Researcher: How does the starting design, a 64-residue minibinder, sit on this DUF484 domain-containing protein from Betaproteobacteria?

Target: MSAIDPKQAEQEELVAEWLRATPGFFERYANLLNEIRLKHPHGDRAVSLQERQMTLLRTQNQELNRRLSEMLHFGSRNDKTQQSLVAWLLRLMSANSKAEVESAVTSGLAEVFEVESAQLLSPNTAFGPWIDTPLCGSAKELAAASVDLLATQVSIDPAWQSMVAIGLPLGKSIGMAQSPAVLLLASKDESRFTADMGAFYLRQIAELTAAALDRIQAYEPSTS

Starting design: MSEDRVITNADLIEEIKELYERFKEEAKYLGKPEYKEKIEEFVEEVLEAIRKQKESRERARRRR

A model of the two together, with the target as the first chain:
Amino acid sequence: MSAIDPKQAEQEELVAEWLRATPGFFERYANLLNEIRLKHPHGDRAVSLQERQMTLLRTQNQELNRRLSEMLHFGSRNDKTQQSLVAWLLRLMSANSKAEVESAVTSGLAEVFEVESAQLLSPNTAFGPWIDTPLCGSAKELAAASVDLLATQVSIDPAWQSMVAIGLPLGKSIGMAQSPAVLLLASKDESRFTADMGAFYLRQIAELTAAALDRIQAYEPSTS
Amino acid sequence: MSEDRVITNADLIEEIKELYERFKEEAKYLGKPEYKEKIEEFVEEVLEAIRKQKESRERARRRR
């Protein structure tokens, strides 16, 4: 005699036969099939093709849900970042002179993006390598020559944990090579400028800043 | 009508606001790689708007 009550064993056999005769049952009760995936019908038989397929489907579903959650979180965080970028851009385009563009860059970026400092350095041919390869790191991690070059135009605060300097290719849109300027950003957050999205937004900011400076030059270059 | 007048900074600001609203709608629910592409498109459209303003100013100067 099984460890199960004879009446219960008979009922279980009837349920099994009924399920075999009722192939549409799991179409109507698909949620039940999902719920019992933790209770495999064949128990400990790990080599079942059906078990492997169910495990694969559960894993794929869990991965898709994780990816969806990451996309929703990424979208929410980047919505704030893009709002800050556009607010800064509108301030920048309201500027009517080079001095006003420079003020919008330094004041606006420090406040909108919550960096410790944003500086627009005067053009210097030595900044050329930083157009394609931004300088990034702390003062201790950067080459002494690079730090010395920055220090000719700005005071380096020992409290800065990360900074980036990116070259601004001035005059590129008008076909006249000019000495590049530099946008310097500094933060107390050591990881502020090491993330892929951070570098991406910095390049966008640099392009927009260079365009704004070029726009002002083309509007006001008259000798009269 | 617009062909006869210089694109002002106020005009440019309004166009950028319109471009941003379109970007927000199109970028909704995108993952990281698609979002980066949309940001690049938005920035290019802004740069194009800036260039058009410059051209309108140059066109007005040549008419004088």

Modeller: It lays two helices against a mostly helical surface. The first brings L12, I13 and I16 against the target's L89, L90, M93 and S94. The second runs past target F74, M197, F200 and L208. All structures and binding effects here are computed, not measured in a laboratory.

Researcher: With K24E and G31V in the binder, is binding tightened or loosened?

Modeller: Loosened, by the prediction. K24, in the first helix, has no lasting target contact, and G31, in the loop between the helices, only grazes target F74. The variant has no reliable pose, so its contacts are unknown. Valine may restrict a loop that needs glycine's flexibility, but the charge reversal could also matter.

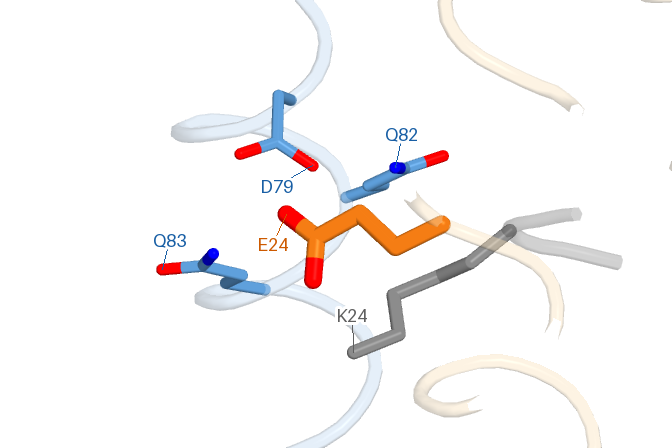
K24E overlaid on the earlier pose near target D79, Q82 and Q83, with the old side chain gray, the new one orange and target residues blue. These views use one predicted model apiece and draw its polar contacts as dashes; the discussion ignores those that don't recur across predictions.

Researcher: Would E40F be a step backward?

Modeller: Yes, predicted binding worsens, so the starting design remains our reference, the best so far. E40, in the second helix, rests against target F200. Phenylalanine could in principle stack there, but no dependable pose emerges, and the old contact doesn't explain why.

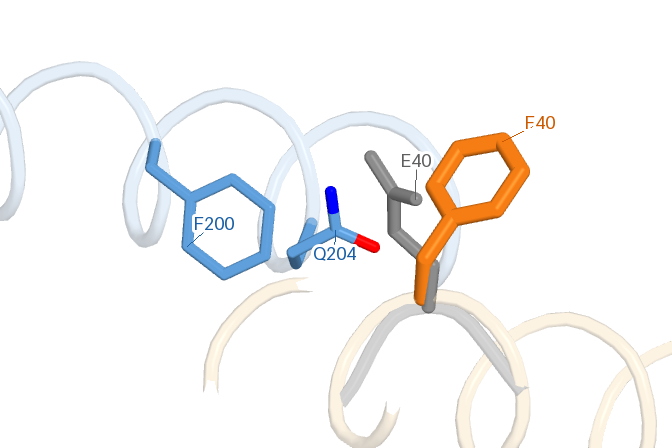
E40F overlaid on the reference pose, with target F200 and Q204.

Researcher: Does the L12F variant still hold onto the target as well as before?

Modeller: No, it is predicted to hold less well. L12, in the first helix, touches target M93. Phenylalanine is also hydrophobic, but its broad, rigid ring may fit poorly there. With the variant's placement uncertain, that is only an inference.

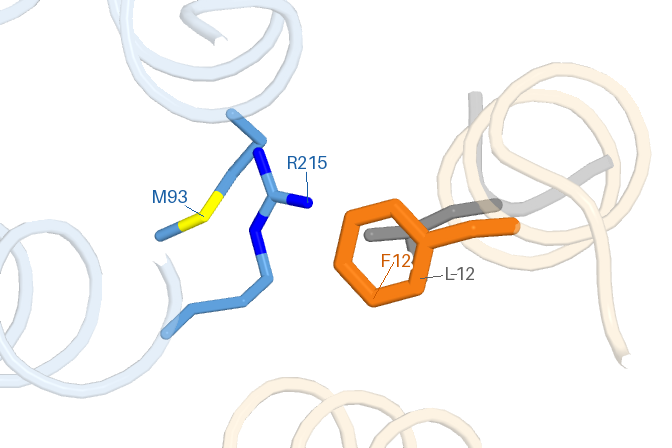
L12F beside target M93 and R215.

Researcher: If K36L and L47I were the only differences from the reference, would binding remain the same?

Modeller: No, it is expected to decrease. Both lie in the second helix. K36 forms a salt bridge with target D196 and lies against M197 and F200, while L47 skims E207, L208 and A211. Leucine cannot form that bridge, a plausible cost, though the pose is unresolved and L47I may contribute.

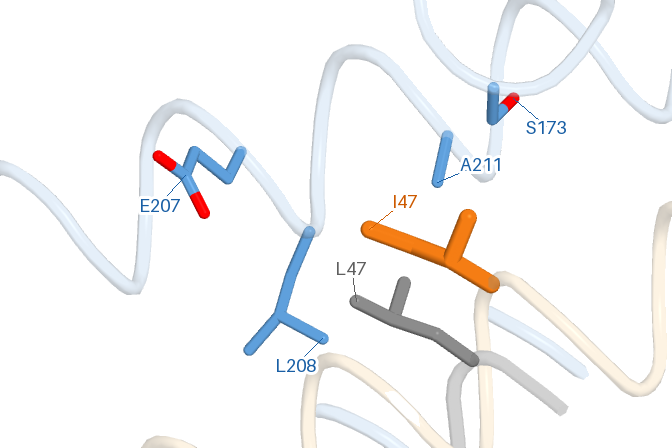
L47I near target E207, L208 and A211.

Researcher: Does the variant with Y29R and K32R represent an improvement?

Modeller: No, a predicted regression, with no trustworthy pose. Y29, in the loop, leans on target L72. K32, early in the second helix, pairs with target D196 and touches F74 and M197. Arginine keeps the charge at 32 but changes the shape, and at 29 it displaces an aromatic ring. Either could be responsible.

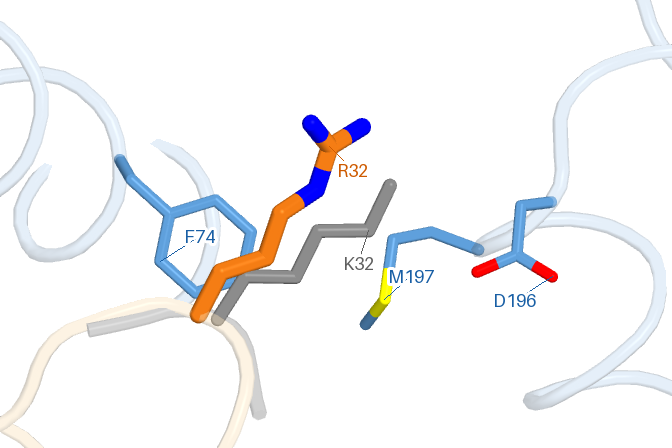
K32R overlaid on the reference pose, with target F74, D196 and M197.

Researcher: Do E40M and E44I together tighten or loosen binding?

Modeller: They loosen it, as modelled. E40 touches target F200, and E44, one turn along, sits near the like charge of target E207. Removing that repulsion sounds helpful, yet the variant finds no convincing pose. These contacts don't account for the result.

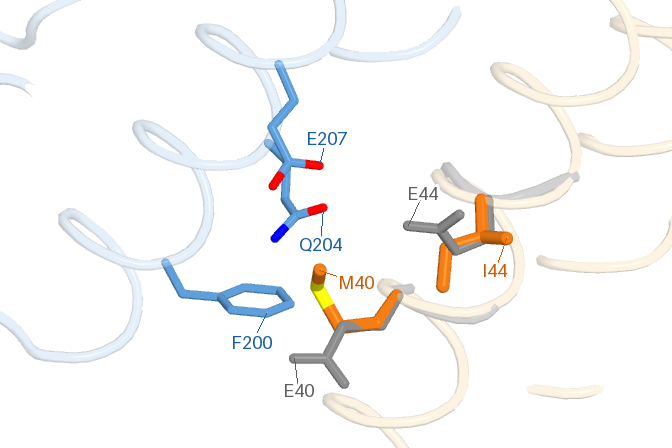
E40M and E44I overlaid on the reference pose, with target F200, Q204 and E207.

Researcher: Would V43L with R61I be a step backward?

Modeller: Yes, computed binding worsens and the pose is uncertain. V43, midway along the second helix, nestles against target Q204 and L208. R61, near its end, hydrogen-bonds to the backbone of target A218. Leucine may crowd the first site, and isoleucine's side chain cannot make that bond.

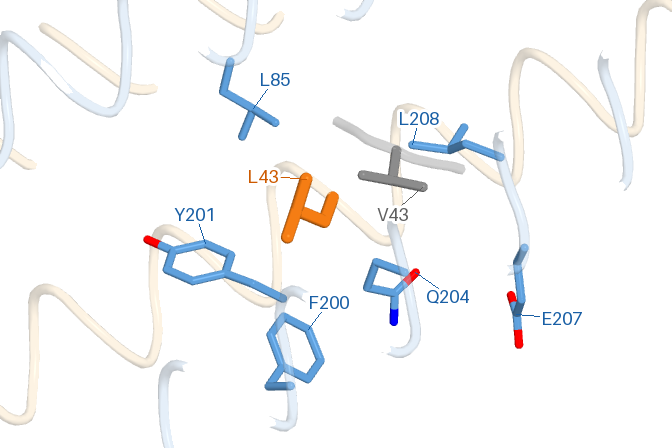
V43L among target L85, F200, Q204 and L208.

Researcher: Does the L30W variant hold on as well as the reference?

Modeller: No, less well in the prediction, with no settled pose. L30 is a loop residue that only brushes target M71 and F74. So little contact explains little, though tryptophan may be too bulky for the loop.

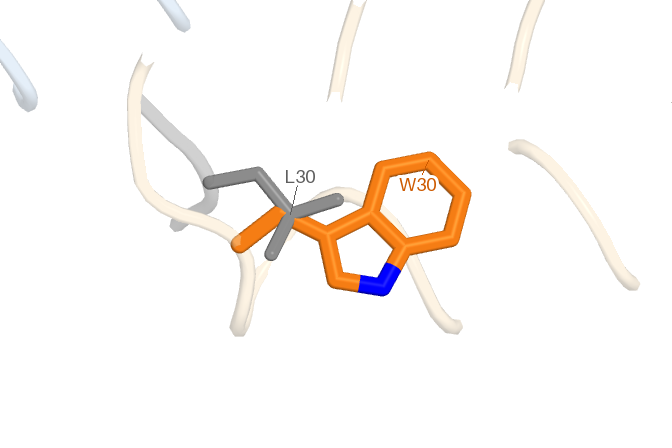
L30W overlaid on the reference pose, with no target residue close enough to draw.

Researcher: If Q53D were the only difference, would binding remain the same?

Modeller: No, it is predicted to decrease. Q53, late in the second helix, just reaches target R215. Aspartate offers an opposite charge, but it is shorter and less favorable in helices, which may outweigh the attraction. There is no reliable pose to show a salt bridge.

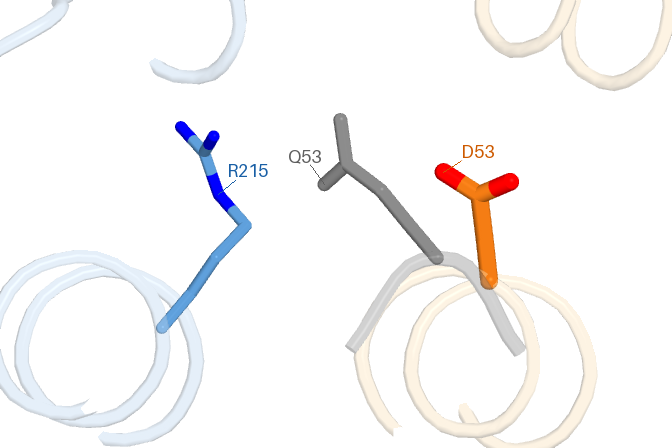
Q53D overlaid on the reference pose, with target R215.

Researcher: Is the L47M variant an improvement?

Modeller: No, a computed regression. L47 has only light contact with target E207, L208 and A211, and methionine leaves the binder without a dependable placement. The contacts offer no clear reason.

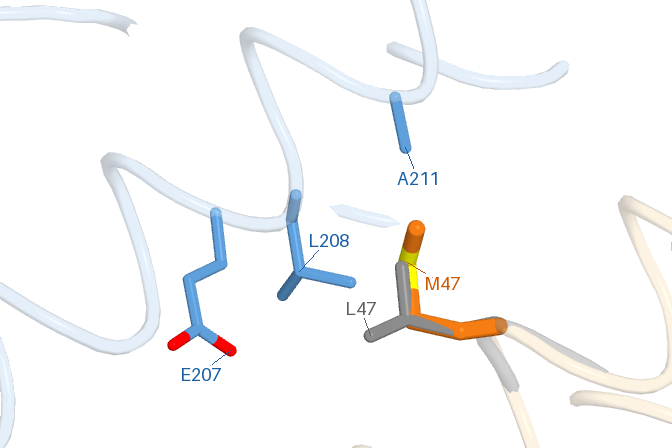
L47M overlaid on the reference pose, with target E207, L208 and A211.

Researcher: With F23K and F42H, is binding tightened or loosened?

Modeller: Loosened, going by the prediction. F23, in the first helix, lies against target Q82, and F42, in the second, against V86. Both replacements make hydrophobic positions more polar, which might weaken the interface or the binder's own fold. The pose is unresolved, and their effects can't be separated.

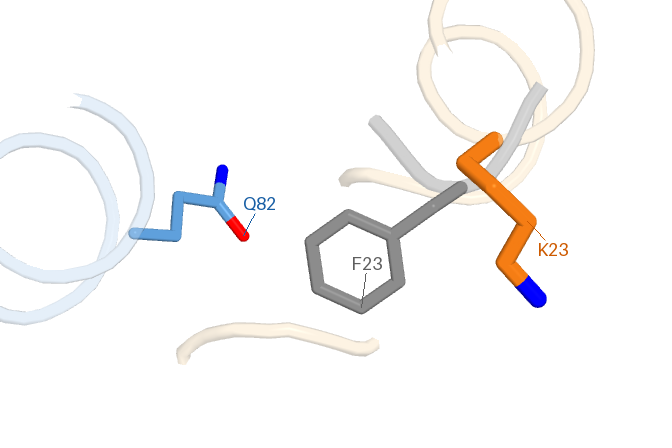
F23K overlaid on the reference pose, with target Q82.

Researcher: Would K32A with E40D set the binder back?

Modeller: Yes, modelled binding worsens, and no firm pose appears. Alanine cannot keep K32's salt bridge to target D196 and offers less surface to F74 and M197. Aspartate shortens the side chain touching target F200. Either loss could matter.

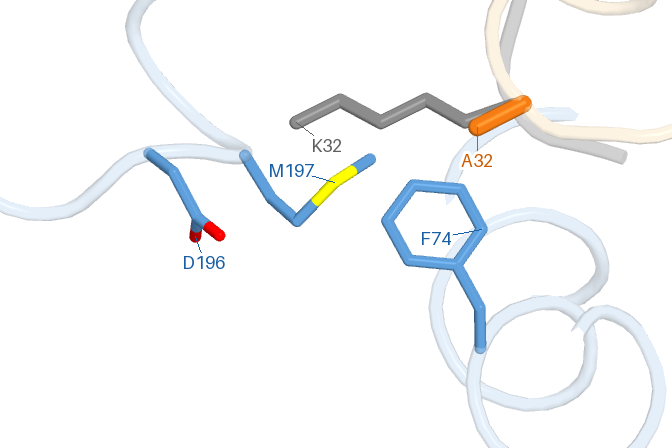
K32A beside target F74, D196 and M197.

Researcher: Does the I39F variant still hold on as well as before?

Modeller: Yes, and it is predicted to hold far better. I39, in the second helix, touches target F200 and Q204. Phenylalanine keeps both and also reaches L85 and Y201, while binder L47 settles against target L208. The longer hydrophobic side chain probably fills space that isoleucine leaves open. This variant becomes the reference.

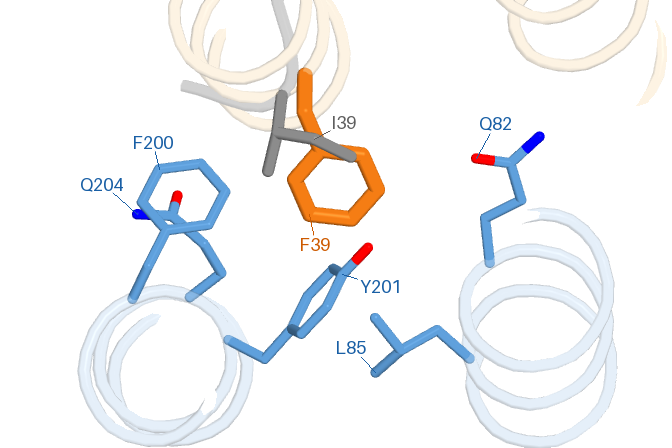
I39F among target L85, F200, Y201 and Q204.

Researcher: If L30M were the only difference from that reference, would binding remain the same?

Modeller: Yes, about the same by prediction. Leucine grazes target F74, and methionine grazes both F74 and M71. This loop position seems to tolerate a flexible side chain of similar size while gaining little from it. The reference keeps L30.

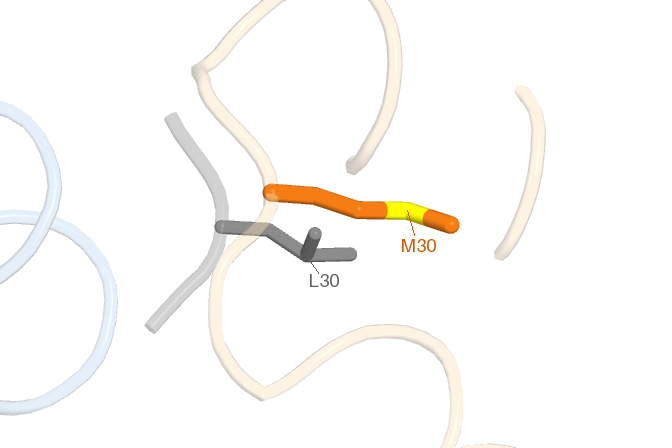
L30M, with no target residue close enough to draw.

Researcher: Does the variant with E40K and R51E represent an improvement?

Modeller: Yes, a predicted improvement, and both replacements carry forward. K40 rests on target F200 just as E40 does, and position 51, further along the second helix, has no lasting target contact either way. The contacts don't explain the gain. A better charge distribution is possible, but neither replacement can be credited alone.

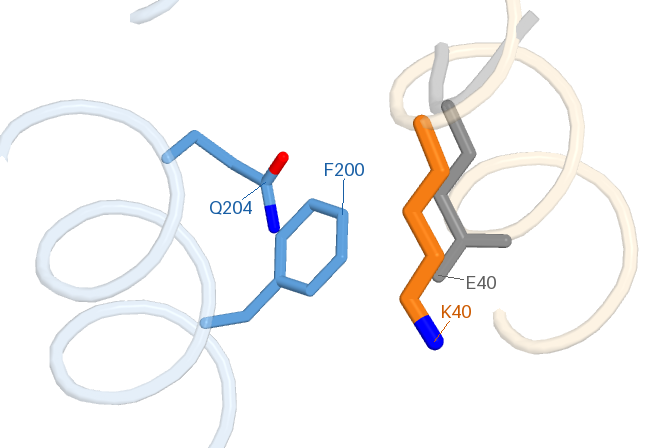
E40K beside target F200 and Q204.

Researcher: With F39M, is binding tightened or loosened?

Modeller: Seemingly neither, in the prediction. In the current reference, F39 touches target F200, Y201 and Q204. Methionine touches L85 and F200, and binder Y35 gains contact with target N78. That suggests hydrophobic reach matters more here than an aromatic ring. The reference keeps F39.

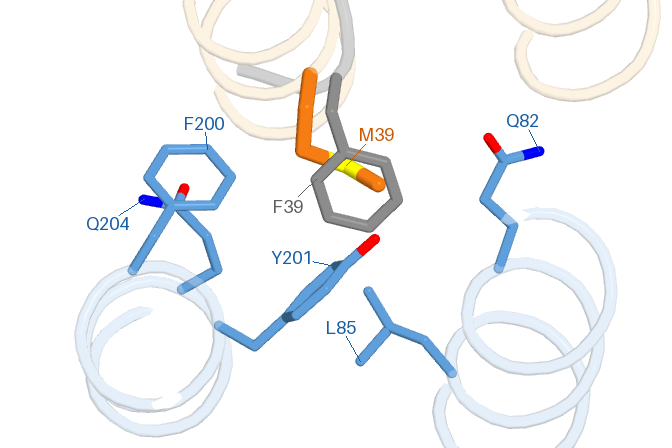
F39M among target L85, F200, Y201 and Q204.

Researcher: Which design comes out best overall?

Modeller: The one carrying I39F, E40K and R51E. Its predicted binding is far better than the starting design's, and its interface is modelled with confidence.

Final design: MSEDRVITNADLIEEIKELYERFKEEAKYLGKPEYKEKFKEFVEEVLEAIEKQKESRERARRRR

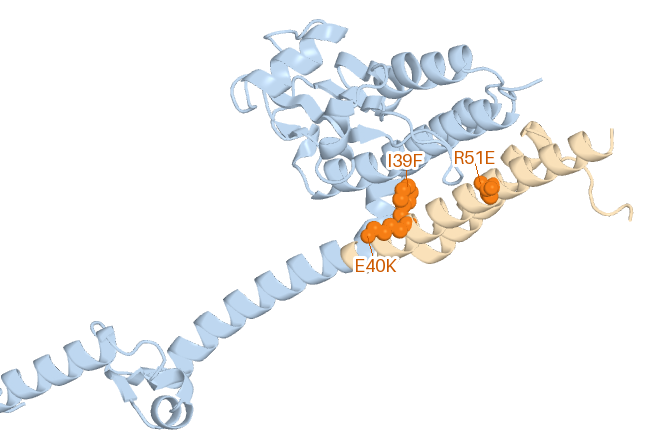
The whole final complex, with the target pale blue, the binder pale orange and side chains that differ from the start as orange spheres.

Researcher: So what does this target want from a binder?

Modeller: The predictions favor a long hydrophobic side chain at binder position 39, phenylalanine or methionine, reaching in beside target F200. Around it, the best design uses hydrophobic L12, I13, I16, F42, V43, V46 and I50 to cover target V86, L89, L90, M93 and L208, with aromatic Y20 and Y35 beside target Q82.

Polar contacts flank that surface. Binder K32 and K36 pair with target D196, and K54 with D214, while N9 and Q53 hydrogen-bond to target R215. Lysine at 40 and glutamate at 51 are favored as a pair.

On the starting design, the predictions disfavor phenylalanine at 12 or 40, tryptophan at 30, methionine at 47 and aspartate at 53. Variants that remove the lysine at 32 or 36, or make 23 and 42 more polar, also fare worse, though those replacements come in pairs and their individual costs remain uncertain.